The nanobody covered a surface of strands and loops on its target, a YCII-related domain-containing protein. The strands presented mostly aliphatic and aromatic side chains, while the loops added polar groups, exposed backbone and further nonpolar surface.

Target sequence: MSTSAPQTPTKLIVLAAFVRDEEGELRPAFEPQECQSEIQAKHRAMLMASGGAYAGVLSWWREADLINGEFGEPVEIYRWGEVPEME

Starting nanobody sequence: EVQLVESGGGVVQPGGSLRLSCAASGFTAGTYAIYWYRQAAGIERELIASILTSGSRKYVDSVKGRFTISRDNSENTMYLQMNSLRAEDTGLYYCATIEVVHLHPVKVWGQGTLVTVSS

In silico complex, binder last:
């Protein structure tokens, strides 16, 4: 019998940025990135927001059951500018 | 669409080594965290190793010091180097990731590669 507990639940911490395309649609500037901590995510998001390259910046976390692939409700870390609705 | 395919499984003696590969399509290596799981017969899947986009690596105690997760910067391929293999390491090994679509996370699994550690 393993003495290690399953590694659930954990936080999935995400940083995303958005741009407007030629048709005016809001789209991801890059594939959303998993961050190591909320502090790192917030710091990076604030730098991105101040840098002028993006229309919007959003960072959030969710509780994650990585074994079962289940995720809790999002908790916002940082929001700036134009971001998609979270539905 | 992200897709994952594992390879490199096989039969090996105790104390031996194997390197598993996880070939990914539909995303750039280093963009999403990669997770390795294993499943022995009749047991729930176990998360054993992960590598975050930051490069931070985590392992469960049972594999720490024996297994190393890594990624190839030039290809969309991630690896699990397994050294000092034991009979209890026998199982089906999966790589997985979380794809975030419209701010909604979705778990993406590979089909698995079989590792058998046997004398």

The binder's CDR3 lay against target strand residues including Leu12, Trp60 and Phe71. CDR1 and CDR2 faced the target loop from Glu31 to Gln36, and the framework met target Leu66 and Ile67. Numbering runs sequentially along each chain rather than by an antibody scheme.

All structures and outcomes here were computed, not measured. Each variant was compared with the template, meaning the best design up to that point.

## Ser54Leu

Binder Ser54, in CDR2, only grazed target Gln36. Introduced into the template, Ser54Leu produced no net change in predicted binding. The leucine brushed target Gln36, Gln40 and Arg44, polar neighbors that probably offered it little nonpolar surface to bury.

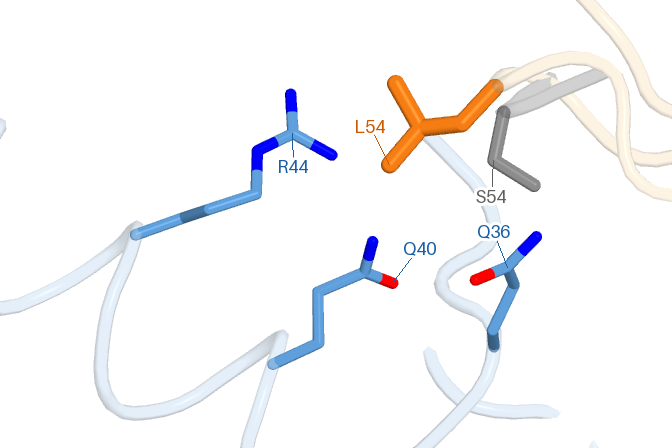
Ser54Leu is shown with the old side chain in gray, the new one in orange, and target Gln36, Gln40 and Arg44 in blue. Only one of the repeated predictions is pictured each time, with dashes for its possible hydrogen bonds; some don't hold up in repeat predictions, and the text doesn't count them.

## Pro105Gly

Binder Pro105, in CDR3, nestled against target Leu12, Trp60, Arg62 and Phe71. Carrying Pro105Gly, the binder formed a weaker predicted interaction than the template did. The variant could not be placed reliably. Glycine probably sacrificed both the ring's packing surface and its restraint on the loop, and proline stayed.

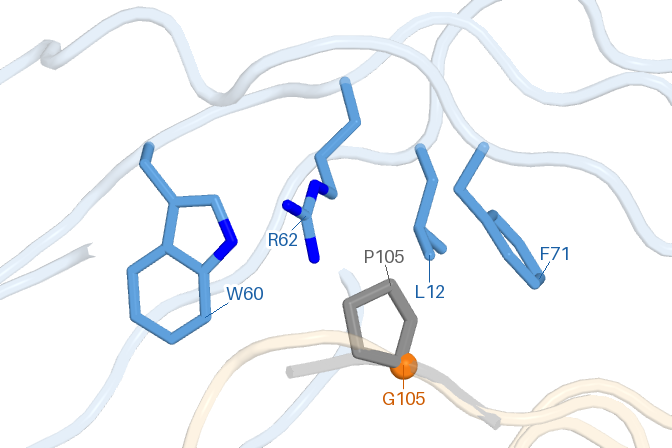
Pro105Gly is shown with target Leu12, Trp60, Arg62 and Phe71.

## Thr31Ser

Binder Thr31, in CDR1, skimmed the target loop from Glu31 to Glu34. In the Thr31Ser variant, predicted recognition was about equal to the template's. Serine formed a hydrogen bond to target Glu31, which may have done little more than replace bonds to water.

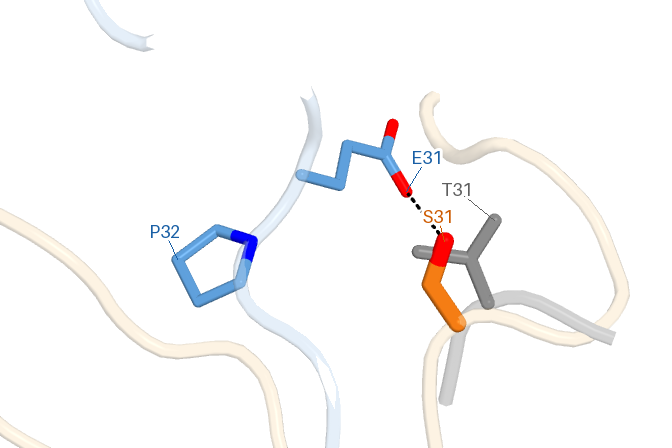
Thr31Ser is shown beside target Glu31 and Pro32.

## Leu103Arg

Binder Leu103, in CDR3, rested on target Phe18, Leu58, Pro84 and Met86, and its backbone hydrogen-bonded to target Arg62. Leu103Arg produced a loss in predicted binding and was set aside. Its contacts were uncertain, but a long, charged side chain was probably costly to fit into this largely hydrophobic site.

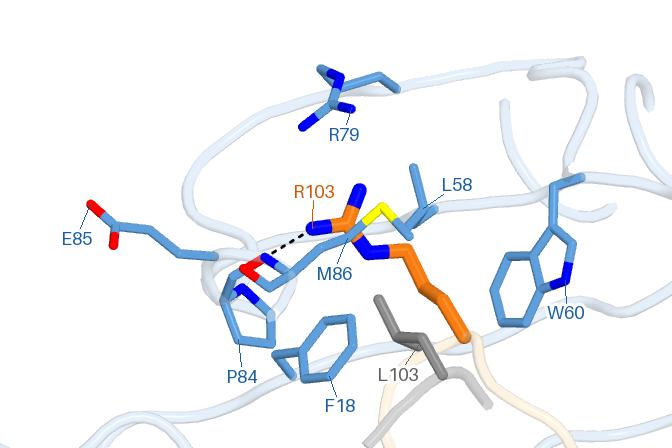
Leu103Arg is shown among target residues including Phe18, Leu58, Trp60 and Met86.

## Phe27Arg

Binder Phe27, in CDR1, had no consistent contact with the target. Carrying Phe27Arg, the binder roughly matched the template in predicted affinity. Arginine just reached target Glu31, apparently too loosely for their opposite charges to matter.

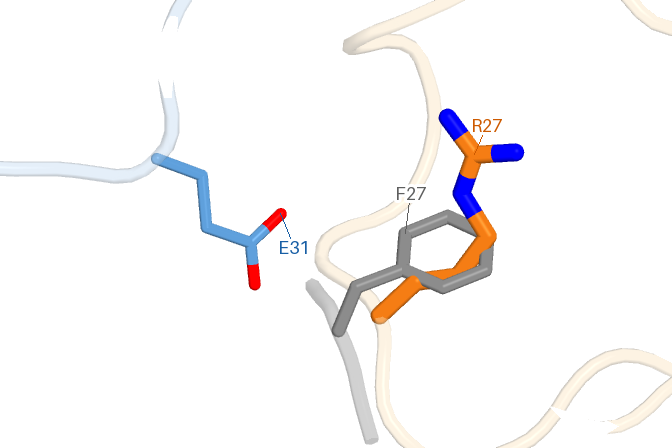
Phe27Arg is shown with target Glu31.

## Ser54Asn

Asparagine replaced binder Ser54, which lay at the edge of contact with target Gln36. Predicted recognition remained level with the template's. The asparagine settled against Gln36, and binder Ile98 gained contact with target Leu66. As with leucine, a longer reach from this position seemed to add little.

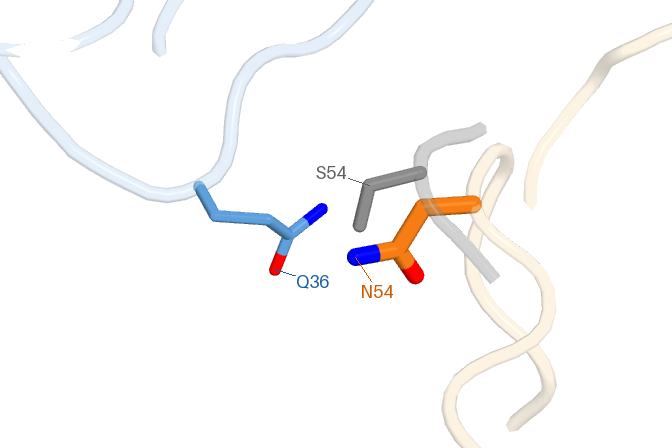
Ser54Asn is shown beside target Gln36.

## Ser56Thr

Binder Ser56, in CDR2, made no lasting target contact. Introduced into the template, Ser56Thr left predicted binding essentially unchanged. Threonine both touched and hydrogen-bonded to target Gln36, but the cost of removing water from these polar groups may have offset the gain.

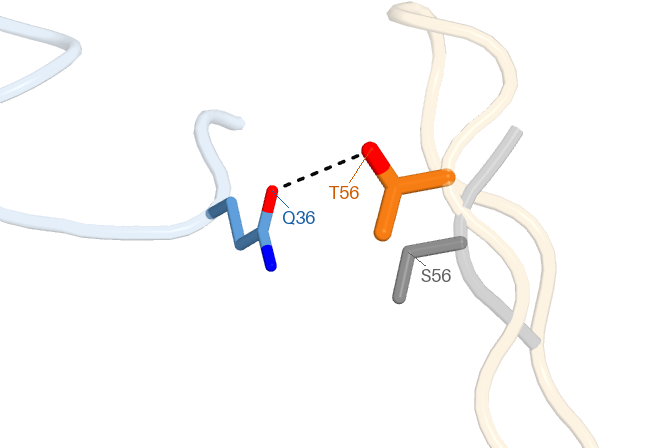
Ser56Thr is shown with target Gln36.

## Val100Ile

Binder Val100, in CDR3, leaned on target Pro32. With Val100Ile, the modelled interaction was about as strong as the template's. Isoleucine kept that contact and also reached target Trp60, though the extra carbon presumably buried too little surface to count.

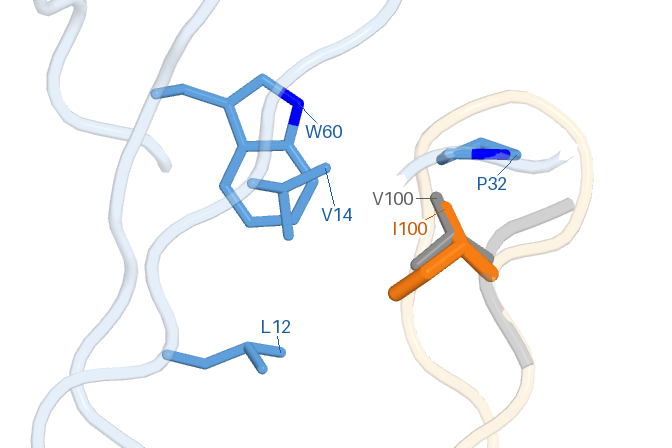
Val100Ile is shown with target Leu12, Val14, Pro32 and Trp60.

## Leu52Tyr

Binder Leu52, in CDR2, had no regular partner on the target. In the Leu52Tyr variant, predicted recognition was poorer, so the starting design remained the template. No dependable bound arrangement emerged, and the contacts did not explain the loss.

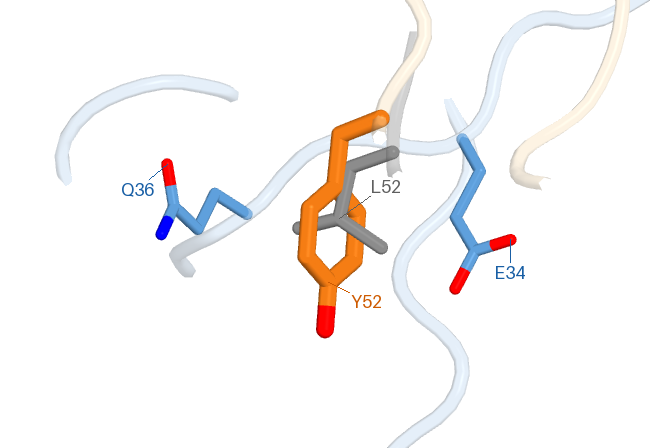
Leu52Tyr is shown with target Glu34 and Gln36.

## Lys107Met

Binder Lys107, in CDR3, hydrogen-bonded to the backbone of target Leu66 and lay against target Gly69. Lys107Met produced a large gain in predicted binding, and this variant became the template. Methionine gave up the hydrogen bond but packed against both residues, while binder Arg45, in the framework, gained a hydrogen bond to the backbone of target Ile67. The likely advantage was a flexible chain that could cover nonpolar surface without burying a charge.

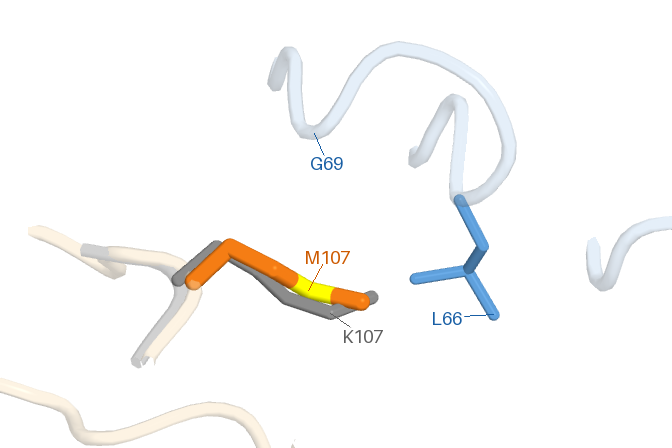
Lys107Met is shown beside target Leu66 and Gly69.

## Ile98Ala

Binder Ile98, in CDR3, sat against target Leu12 and Phe71. Carrying Ile98Ala, the binder formed a weaker predicted interaction than the new template did. Alanine still met Phe71 but lost Leu12, and binder Met107 traded target Leu66 for Phe71. The shorter side chain probably left a gap in the hydrophobic packing, and isoleucine was retained.

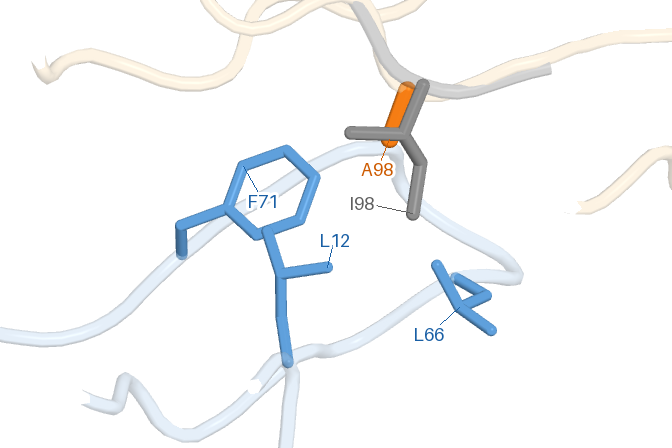
Ile98Ala is shown with target Leu12, Leu66 and Phe71.

## Val106Ala

Binder Val106, in CDR3, made only glancing contact with target Phe71. In the Val106Ala variant, predicted recognition was comparable to the template's. Alanine was similarly peripheral, and binder Met107 again exchanged target Leu66 for Phe71. Unlike Ile98, this binder side chain apparently supplied little packing.

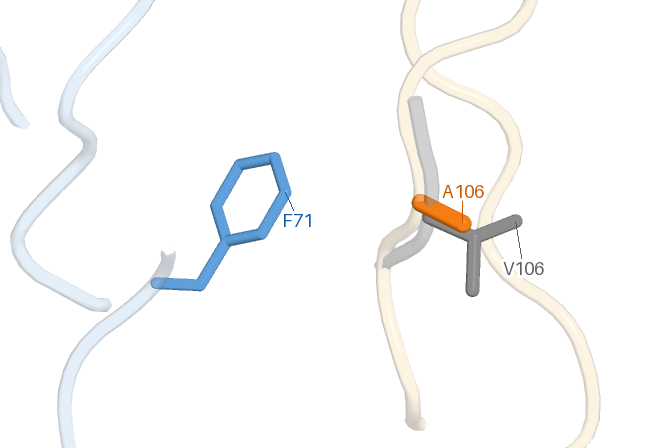
Val106Ala is shown beside target Phe71.

## Tyr32Lys

Binder Tyr32, in CDR1, hydrogen-bonded to the backbone of target Pro32. Introduced into the template, Tyr32Lys produced no net change in predicted binding. Lysine lost the bond and only brushed target Glu34, suggesting that the tyrosine's hydrogen bond had been worth little.

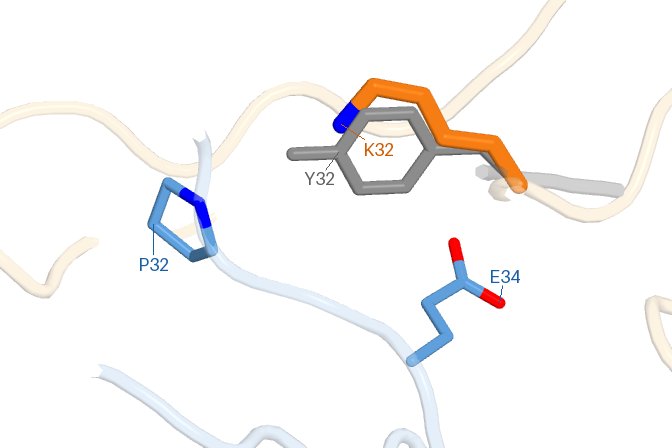
Tyr32Lys is shown with target Pro32 and Glu34.

## Leu103Gln

In this template, binder Leu103 contacted target Leu58 and Met86, with its backbone bonded to target Arg62. Carrying Leu103Gln, the binder formed a stronger predicted interaction, and the mutation joined Met107 in the template. Glutamine preserved the Leu58 and Arg62 contacts and added packing and a hydrogen bond with target Trp60. Binder Met107 also shifted from target Leu66 to Phe71. The neutral amide probably satisfied a polar group within a hydrophobic site, without arginine's charge or length.

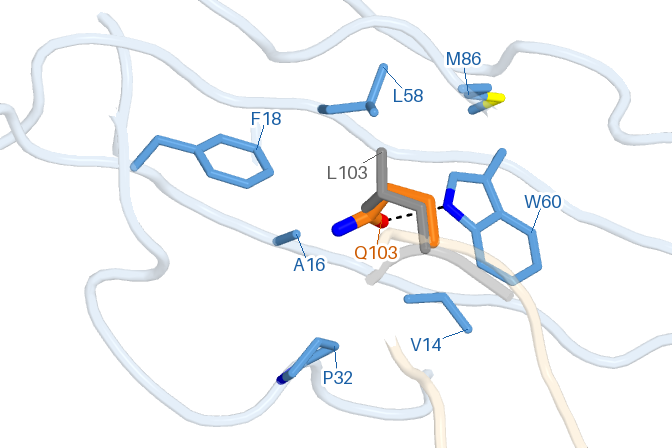
Leu103Gln is shown among target residues including Phe18, Leu58, Trp60 and Met86.

## Leu52Arg

Arginine replaced binder Leu52, which still lacked a persistent target contact. Predicted recognition was about equal to the template's, and leucine stayed. Arginine formed a salt bridge with target Glu34, perhaps too exposed to water to help. Since it was tolerated where tyrosine had not been, albeit in a different template, size alone was unlikely to explain the earlier loss.

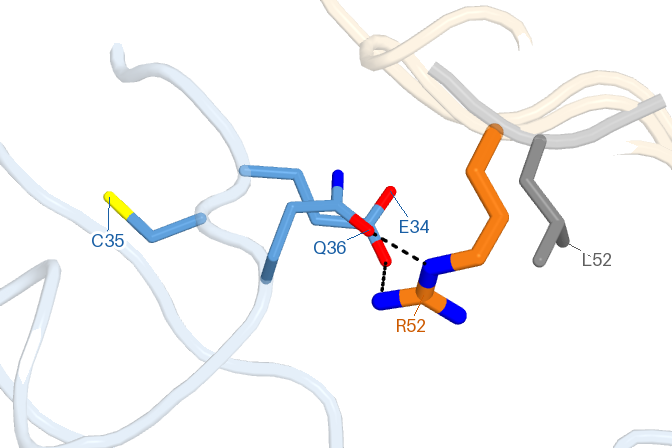
Leu52Arg is shown with target Glu34, Cys35 and Gln36.

## Met107Arg

Binder Met107 now lay against target Gly69 and Phe71. Met107Arg produced a large loss in predicted binding, so methionine was kept. The variant's position on the target was uncertain. With lysine and arginine both far behind methionine, this site appeared to disfavor a positive charge.

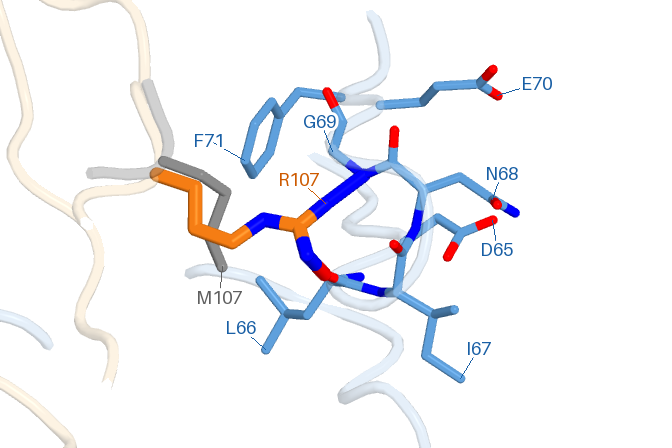
Met107Arg is shown along the target stretch from Asp65 to Phe71.

## Thr28Asn

Binder Thr28, in CDR1, hydrogen-bonded through its backbone to target Glu31. Carrying Thr28Asn, the binder roughly matched the template in predicted affinity. Asparagine held no stable target contact, which suggested that this bond was dispensable.

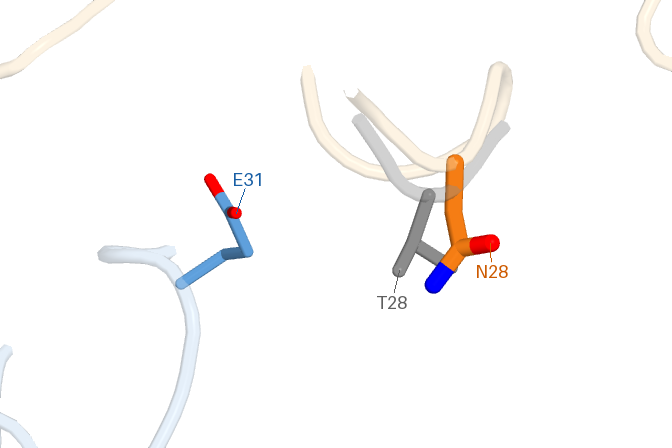
Thr28Asn is shown with target Glu31.

## Tyr32Phe

Binder Tyr32 now packed against target Pro32 and Glu34 while still bonding to the backbone of Pro32. In the Tyr32Phe variant, predicted recognition improved, and the mutation was carried forward. Phenylalanine contacted target Leu12, Val14, Pro32, Gln33 and Glu34, and binder Thr28 gained a side-chain hydrogen bond to target Glu31. Removing the hydroxyl probably let the ring settle onto the hydrophobic strands, something lysine had not achieved.

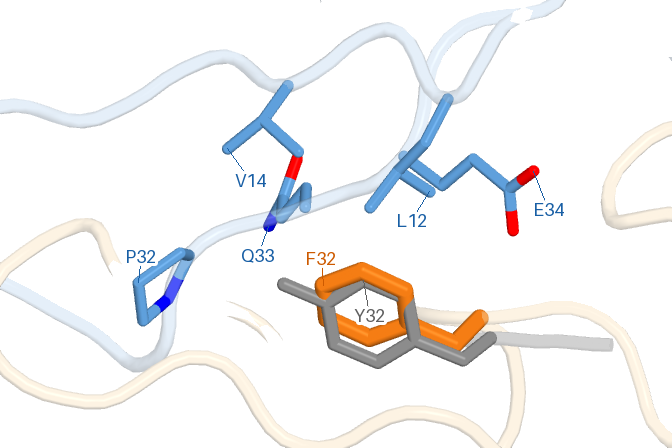
Tyr32Phe is shown with target Leu12, Val14, Pro32, Gln33 and Glu34.

## Gln103Phe

Binder Gln103 touched target Leu58, Trp60 and Met86, hydrogen-bonding to Trp60 and, through its backbone, to target Arg62. Introduced into the template, Gln103Phe produced a loss in predicted binding. Phenylalanine made the same contacts as the starting leucine but gave up those with Trp60. Binder Thr28 also lost its backbone bond to target Glu31, and binder Phe32 and Pro105 lost target Val14 and Trp60, respectively. The ring may have both removed a useful polar interaction and unsettled the wider fit.

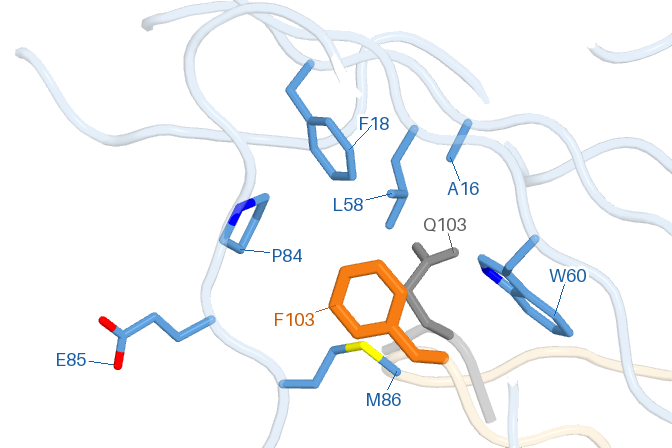
Gln103Phe is shown among target residues including Phe18, Leu58, Trp60 and Pro84.

## What the predictions favored

The best design combined Tyr32Phe, Leu103Gln and Lys107Met. Its interface was modelled with confidence, and its predicted binding was far better than that of the starting nanobody.

Final sequence: EVQLVESGGGVVQPGGSLRLSCAASGFTAGTFAIYWYRQAAGIERELIASILTSGSRKYVDSVKGRFTISRDNSENTMYLQMNSLRAEDTGLYYCATIEVVHQHPVMVWGQGTLVTVSS

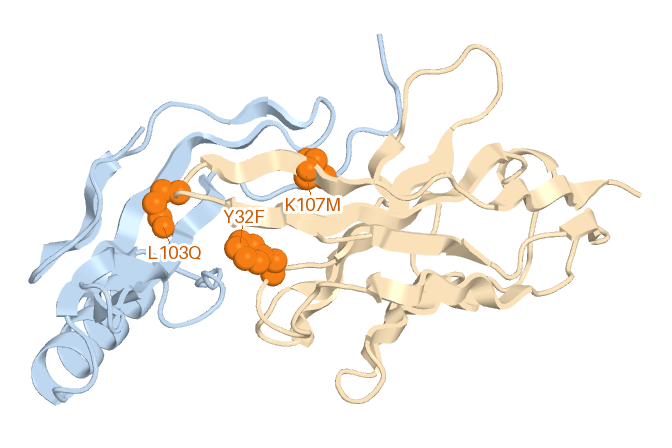
The whole final complex is shown with the target in pale blue, the binder in pale orange, and side chains that differ from the start as orange spheres.

The predictions favored close nonpolar packing on the target's strands. In the binder, this meant Ile98 against target Leu12 and Phe71, Pro105 against those residues and target Trp60, and an aromatic ring without a hydroxyl at position 32, reaching target Leu12 and Val14. Binder position 107 fared best with an uncharged methionine beside target Gly69 and Phe71. At binder position 103, a neutral amide able to hydrogen-bond to target Trp60 outperformed both leucine and phenylalanine.

The predictions disfavored positive charge at binder positions 103 and 107, trimming Ile98 or Pro105, and tyrosine at position 52. Extra polar contacts with target Glu31, Glu34 or Gln36 brought no clear gain on their own, so a new hydrogen bond or salt bridge was not in itself a sign of stronger predicted binding.